Mutating a minibinder against a Methanobrevibacter HEPN domain-containing protein

Target, a HEPN domain-containing protein from Methanobrevibacter: MKIDKYPQYRLYKFTKLLNINKEKFQKPYTGKRAVNGTIVNRAYYSAYSYALLWLEEHEFKPKKKWEFKVEGEEYKTEHQQVRDALDELNYHKTSRKLFQLHELRKRADYKMFNPLTDEDVADSIKYMNEIFDELKLKKL

Starting binder: SEEVEEELEALQDRFEDAFFALHEDPSPETAAALRETMERLGEVSAERSESRRRRAFGRFIGEVLAALGDDASPEAVFEAAGAVAVRLVLLQQ

A model of the two together, with the target as the first chain:
């Protein structure tokens, strides 16, 4: 199979394909907000899952919800844990980009009455590309 | 059922592969492969899934294919498939 074996790269390529062709997909079958929201959603999950894969090479494994009660620690979502791990490894700019991309994804998924502009999409793609460029896997 | 869900996952992977293939090489052959995959994904989703949202997705594909017609160009098939791809992502949210 010529498609990348890693689901994270497959998702990255799919996100770019949607973005390159986004105007073609708006009519007659669907609308601009749906297309833009989908691209933002896919960009975030692409970058997040790639960051998690990169962090596995750095011995990071996010805690599940039930594991927090054992240690008396304040609960953190897996999304927050990934960003905190990047910060601990001094990837502060990468962590900030993932945070901004996550905020865009939350708007795309949960604020459906709010506009999601072509600039928001472009920002999402830019953050995704930068995160992939900044986090280089050794096993590739 | 578990068997239906496995088939749907395989069809979604095939859809993505065929979608990429048409994008890379627009031709009657790649368009036919993508149309065939959409037909199968639509049928299984509409007829065999217990999920109302999945069945609605299957019916959406059926409507898209009906509107597209049998003689659609590779470009028209690609545009239709893009709309299906968007709906598939929305289904999974």
């Amino acid at each position: 199979m010529k498609i990348d074996k890693y689901p994270q790269y497959r998702l990255y390529k799919f996100t770019k394909l949607l973005n390159i062709n986004k105007e073609k997909f708006q009519k007659p079958y669907t609308g601009k907000r749906a297309v833009n929201g989908t691209i933002v959603n896919r960009a975030y999950y692409s970058a997040y899952s790639y960051a998690l894969l990169w962090l596995e090479e750095h011995e990071f494994k996010p805690k599940k919800k039930w594991e927090f009660k054992v240690e008396g620690e304040e609960y953190k979502t897996e999304h927050q844990q990934v960003r905190d791990a990047l910060d601990e490894l001094n990837y502060h700019k990468t962590s900030r980009k993932l945070f901004q991309l996550h905020e865009l994804r939350k708007r795309a998924d949960y604020k459906m009455f709010n506009p999601l502009t072509d600039e928001d999409v472009a920002d999402s793609i830019k953050y995704m590309n930068e995160i992939f460029d900044e986090l280089k896997l050794k096993k590739l | 059922s578990e068997e239906v869900e496995e088939e749907l996952e395989a069809l979604q992977d095939r859809f993505e592969d065929a979608f990429f293939a048409l994008h890379e090489d627009p031709s009657p052959e790649t368009a036919a492969a993508l149309r065939e995959t959409m037909e199968r994904l639509g049928e299984v989703s509409a007829e065999r899934s217990e999920s109302r949202r999945r069945r609605a997705f299957g019916r959406f594909i059926g409507e898209v294919l009906a509107a597209l017609g049998d003689d659609a160009s590779p470009e028209a098939v690609f545009e239709a498939a893009g709309a299906v791809a968007v709906r598939l992502v929305l289904l999974q949210q």

All structures and binding outcomes here are computed predictions about the interface, and none has been checked by experiment.

1. With the starting binder as the reference, how does F78A rate as a change to binding? Very harmful, by prediction. The binder's Phe78, on helix 4, rests against the target's Leu17, Asn21 and Phe25. With alanine there, the binder can no longer be placed on the target with confidence, which suggests that the ring is an anchor a methyl group cannot replace. The reference stays as it is.

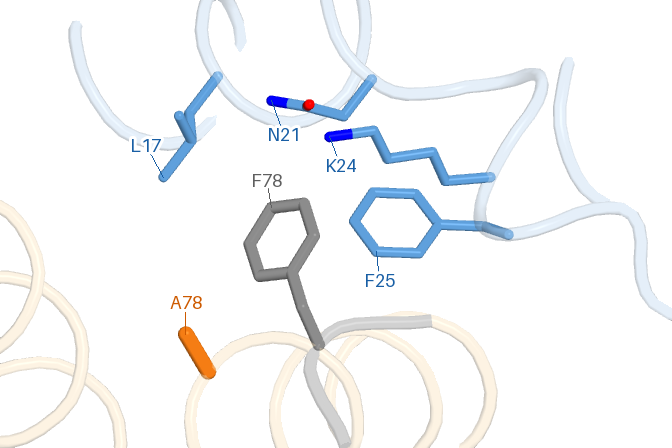
F78A beside target Leu17, Asn21, Lys24 and Phe25, with the old side chain in gray, the new one in orange and target residues in blue. In every panel, a dashed line is a polar contact in that particular model; the text goes by what most predictions agree on, which may be fewer bonds.

2. Is predicted binding up, down or flat after E16W? Down. Glu16, on binder helix 1, forms a salt bridge with target Arg10. Tryptophan gives this up to lie against target Phe14, which binder Val89 now also meets, while binder Gln93 loses its hydrogen bond to target Asp109. The added nonpolar contact apparently does not repay the polar losses, so Glu16 stays.

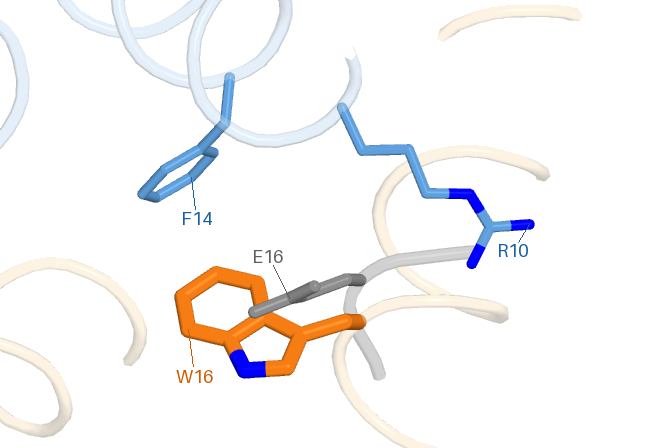
E16W with target Arg10 and Phe14.

3. Would F78T be expected to hurt binding? Yes, severely. Threonine replaces the binder ring that meets target Leu17, Asn21 and Phe25, and no reliable bound arrangement emerges. Like alanine, it is probably too small to cover this patch, and its branched side chain is also a poor fit for a helix. The mutation is dropped.

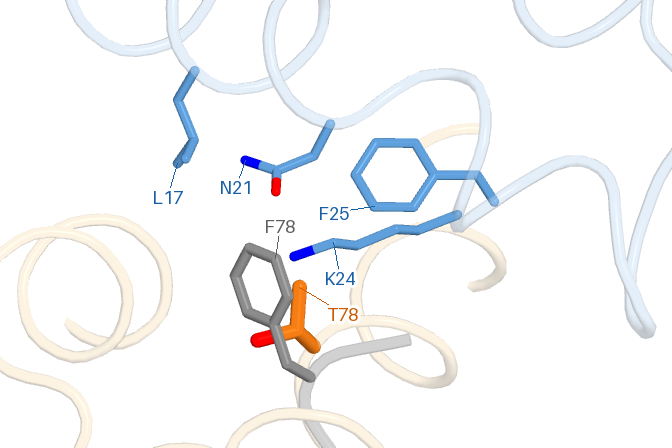
F78T with target Leu17, Asn21, Lys24 and Phe25.

4. Does the F78Y design show enhanced predicted affinity over the reference? No, diminished. The binder's tyrosine keeps contact with target Asn21 and Phe25 and adds a hydrogen bond to Asn21, but loses target Leu17. Keeping a ring seems to limit the damage, though the hydroxyl may shift it from its best nonpolar fit. Phe78 is retained.

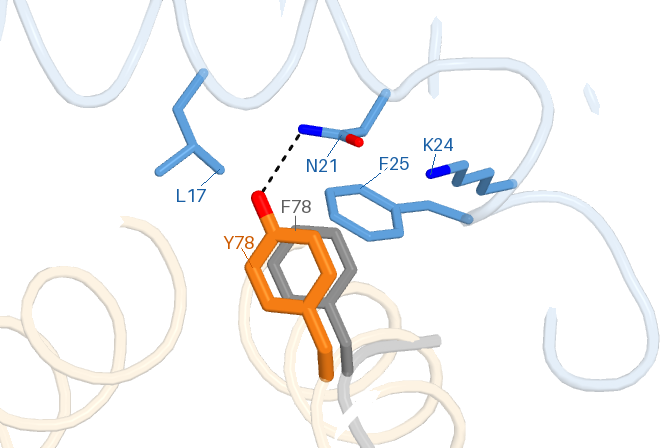
F78Y with target Leu17, Asn21, Lys24 and Phe25.

5. Is the D13E design predicted to bind more tightly than the reference? No, about as tightly. Asp13, on binder helix 1, makes a backbone hydrogen bond to target Arg10, whereas glutamate only grazes that residue. The bond appears to contribute little, and the reference is unchanged.

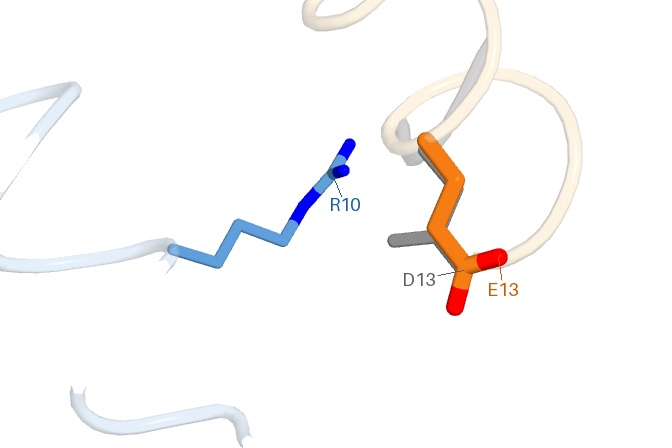
D13E with target Arg10.

6. How does F19M rate as a change to binding? Highly beneficial, by prediction. Phe19, on binder helix 1, sits against target Phe14, Leu17 and Phe25, and methionine meets the same residues, so the contacts alone do not explain the gain. A slimmer, flexible side chain may settle among them more comfortably than a rigid ring. This design becomes the reference.

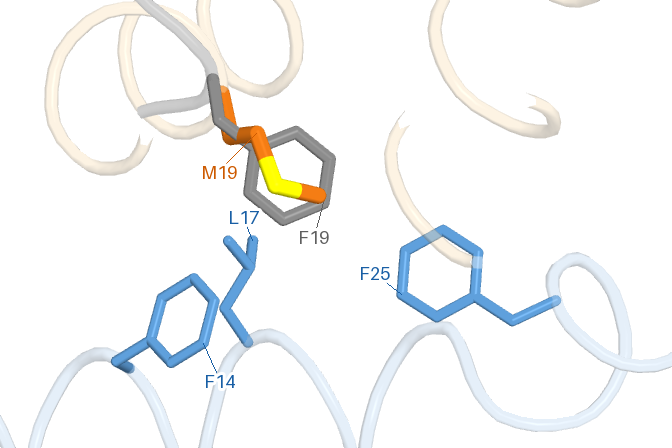
F19M with target Phe14, Leu17 and Phe25.

7. Up, down or flat: where does computed binding go after F78P? Far down. In the reference, binder Phe78 lies against target Asn21 and Phe25, but with proline the position of the whole binder is uncertain. Proline removes the aromatic surface and cannot donate a backbone hydrogen bond, so it probably disturbs helix 4 as well. It is not kept.

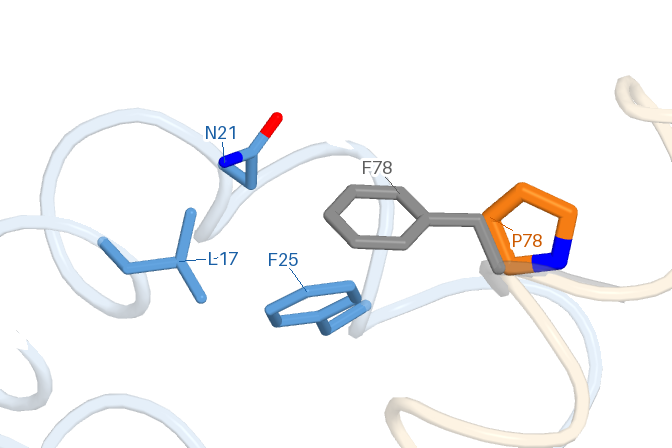
F78P, overlaid on the earlier design's pose, with target Leu17, Asn21 and Phe25.

8. Should V89A be expected to cost any binding? Yes, predicted binding suffers. Val89, on binder helix 4, fits against target Thr38, Asn41 and Arg42, while alanine only just reaches Thr38 and Arg42. Elsewhere, binder Asp13 leans on target Arg10, binder His23 hydrogen-bonds to target Asn21 and binder Gln93 meets target Asn41. These gains apparently cannot make up for the missing bulk, and Val89 stays.

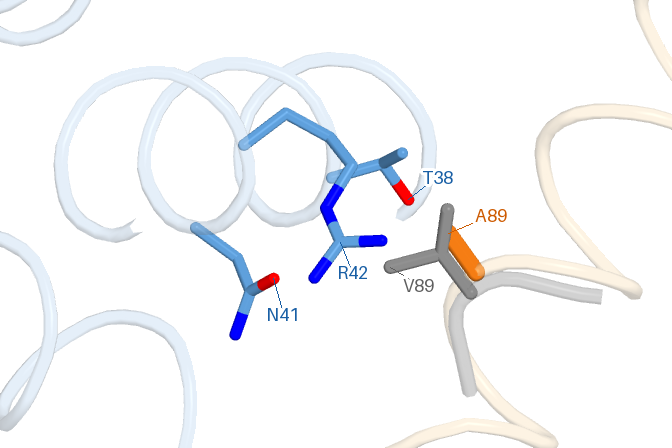
V89A with target Thr38, Asn41 and Arg42.

9. Does E79D enhance modelled affinity over the reference? No, it greatly diminishes it. Glu79, on binder helix 4, only skims target Lys24, Phe25, Lys27 and Tyr29. Aspartate presses against Lys24 and forms a salt bridge with it, and binder Phe78 gains target Leu17. However, binder Met19 loses target Phe25, and binder Asp13 loses its backbone bond to target Arg10. The shorter side chain, a weaker helix former, may gain its salt bridge at the expense of the wider fit. The reference stands.

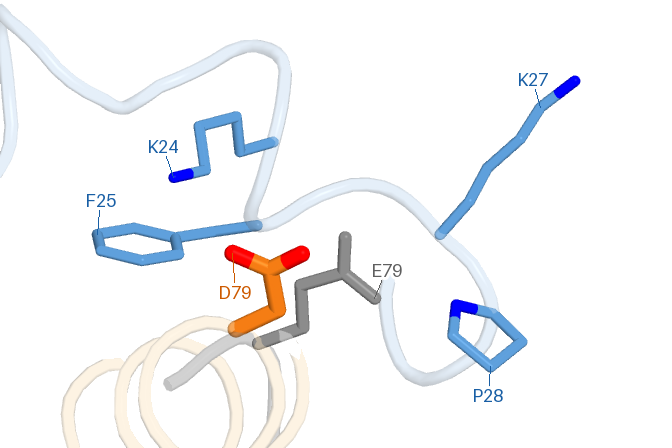
E79D with target Lys24, Phe25, Lys27 and Pro28.

10. Does the E79K design bind more tightly than the reference in the prediction? Yes, more tightly. Where the binder's glutamate makes only glancing contact, lysine lies against target Lys24. Binder Phe78 also gains Lys24, and binder Ala83 gains target Thr30. Since a like charge helps where aspartate's salt bridge does not, the fit of lysine's long hydrocarbon stem plausibly matters more than charge pairing. The reference now carries F19M+E79K.

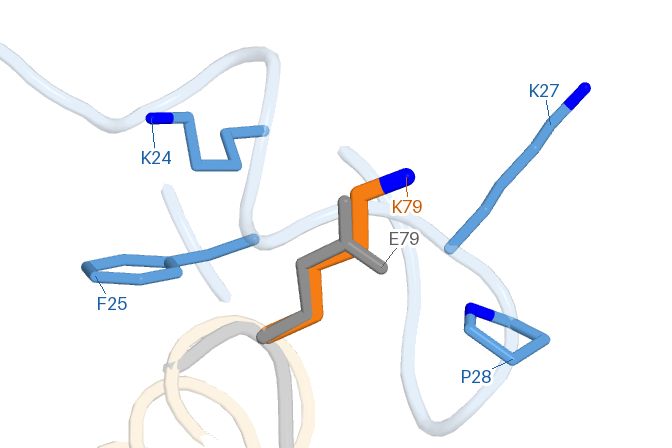
E79K with target Lys24, Phe25, Lys27 and Pro28.

11. How should F20Y be rated for binding? Harmful, according to the prediction. Phe20, on binder helix 1, contacts target Lys13, Phe14 and Leu17. Tyrosine hydrogen-bonds to the backbone of Lys13 and Phe14 and still lies against Lys13 and Leu17, but gives up the packing with Phe14. That nonpolar contact seems worth more than the new bonds, so Phe20 remains.

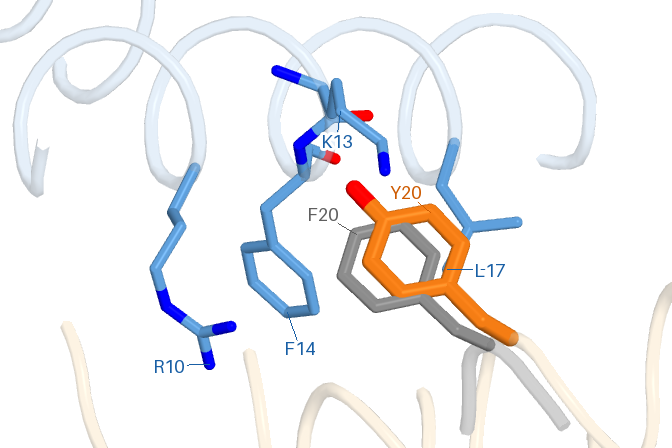
F20Y with target Arg10, Lys13, Phe14 and Leu17.

12. After D13K, is modelled binding up, down or flat? Flat. The binder's lysine preserves the backbone hydrogen bond to target Arg10 and also rests against that residue. With both glutamate and a charge reversal tolerated, the side chain at position 13 appears to matter little. The reference keeps Asp13.

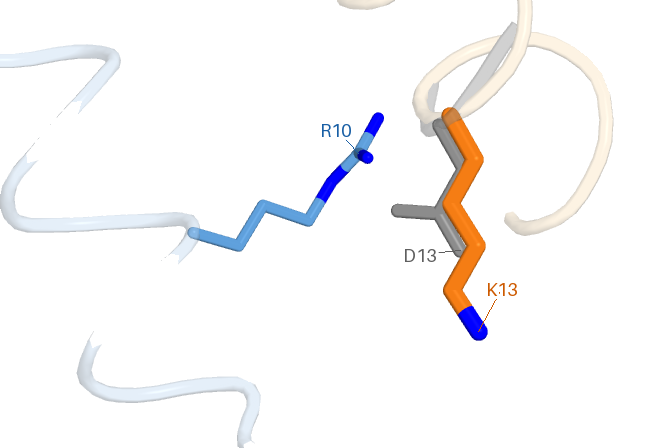
D13K with target Arg10.

13. Is L68I predicted to hurt binding? No, it is essentially neutral. Leu68, on binder helix 3, only brushes target Tyr29, and isoleucine makes fuller contact. Meanwhile binder Ala80 loses Tyr29 and binder Ala83 loses target Thr30, so the gain and the losses may cancel. The mutation is not carried forward.

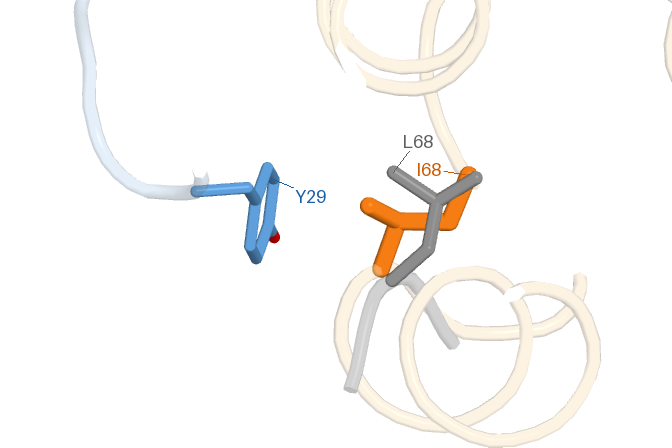
L68I with target Tyr29.

14. Does the Q92K design have higher computed affinity than the reference? No, comparable. Gln92, on binder helix 4, has only marginal contact with target Arg42. Lysine brings a positive charge close to that arginine without an evident penalty, perhaps because water screens the charges at the edge of the interface. Gln92 stays.

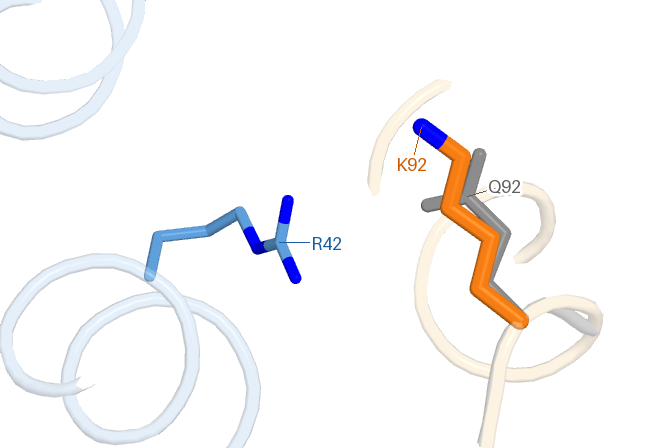
Q92K with target Arg42.

15. Is the H23L design expected to hold the target more tightly than the reference does? No, far less tightly. His23, on binder helix 1, lies against target Leu17, and the leucine design yields no dependable model of the complex. The old contact does not explain so large a loss, since leucine ordinarily suits a nonpolar neighbor. Histidine's flat shape or polarity may be needed, and it is retained.

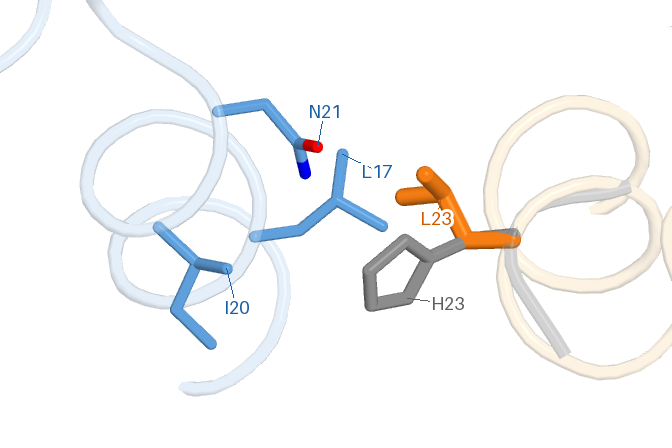
H23L, overlaid on the earlier design's pose, with target Leu17, Ile20 and Asn21.

16. What rating does V86F earn for predicted binding? Very harmful. Val86, on binder helix 4, nestles against target Ala34, Val35 and Thr38. Phenylalanine keeps Val35 and Thr38, loses Ala34 and extends to target Leu18, Phe25 and Thr30. Binder Met19, Phe78 and Ala83 then lose target Phe25, Lys24 and Thr30, respectively. The ring probably overfills a valine-sized space and displaces its neighbors. The reference is unchanged.

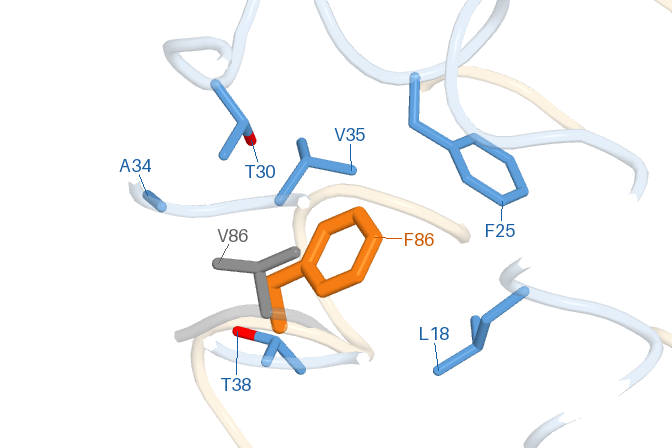
V86F with target Leu18, Phe25, Thr30, Ala34, Val35 and Thr38.

17. Does predicted binding rise, fall or stay flat with Q92I? It stays flat. Like the binder's glutamine, isoleucine scarcely reaches target Arg42. Polar, charged and nonpolar side chains all fare alike at position 92, which suggests that it bears little of the interface. The reference keeps Gln92.

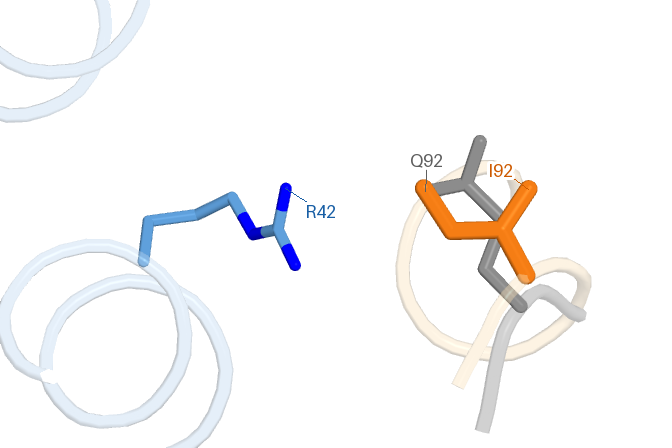
Q92I with target Arg42.

18. Would A83D damage modelled binding? Yes, badly. Ala83, on binder helix 4, sits close against target Tyr29 and Thr30. Aspartate keeps Tyr29 and hydrogen-bonds to Thr30, which binder Val86 now also meets. Yet binder Phe78, Ala80 and Ala85 lose target Lys24, Tyr29 and Phe14, respectively. A larger, charged group in this close fit is probably costly to bury and may shift the helix. Ala83 stays.

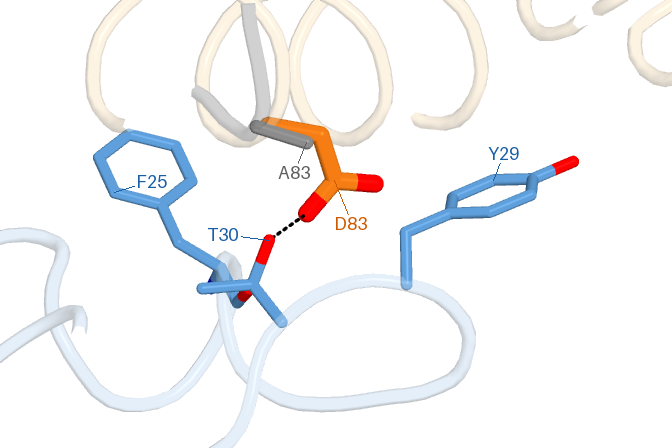
A83D with target Phe25, Tyr29 and Thr30.

19. Does the M19Y design show enhanced predicted affinity over the reference? No, sharply diminished. Binder Met19 contacts target Phe14 and Phe25 in the reference, whereas with tyrosine no trustworthy placement of the binder is found. As phenylalanine also fares much worse than methionine here, a rigid ring probably crowds the site, and a hydroxyl would add a polar group to nonpolar surroundings. Met19 is kept.

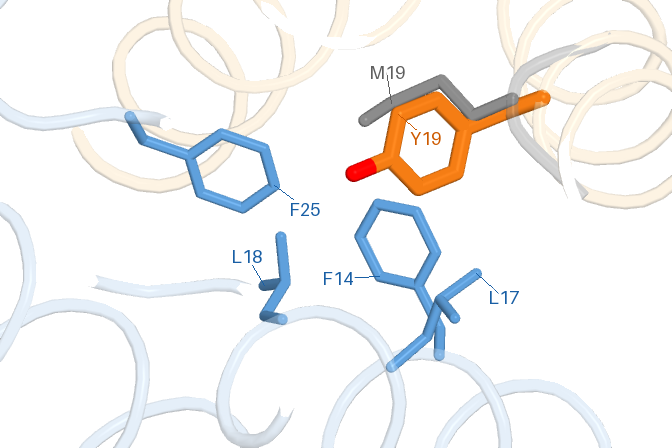
M19Y with target Phe14, Leu17, Leu18 and Phe25.

The best design overall is F19M+E79K, which has a confidently modelled interface and is predicted to bind far better than the starting binder.

Its sequence: SEEVEEELEALQDRFEDAMFALHEDPSPETAAALRETMERLGEVSAERSESRRRRAFGRFIGEVLAALGDDASPEAVFKAAGAVAVRLVLLQQ

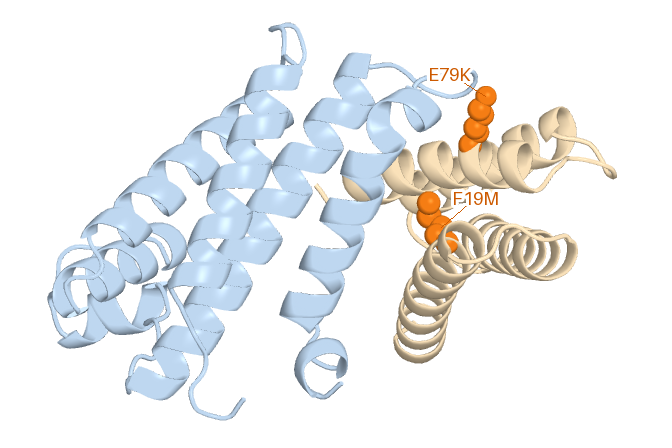
The whole final complex, with the target in pale blue, the binder in pale orange and the side chains changed by F19M+E79K as orange spheres.

Against this target, the predictions favor a binder whose helices 1 and 4 closely cover the nonpolar patch formed by target Phe14, Leu17 and Phe25. Among the side chains tried, that means flexible methionine at binder position 19, phenylalanine at 20 and 78, and histidine at 23. Further along binder helix 4, size appears decisive: alanine at 83 against target Tyr29 and Thr30, and valine at 86 and 89 beside target Thr38.

Around this core, the predictions favor glutamate at binder position 16, paired with target Arg10, and lysine at binder position 79, lying against target Lys24. Binder positions 13 and 92 tolerate varied side chains, and 68 accepts leucine or isoleucine.

In the binder, they disfavor aromatic rings at 16, 19 and 86, tyrosine at 20 and 78, small residues or proline at 78, leucine at 23, alanine at 89, and aspartate at 79 and 83. A new hydrogen bond or salt bridge does not improve predicted binding in any design here that also loses existing packing, so the close fit is the thing to preserve first.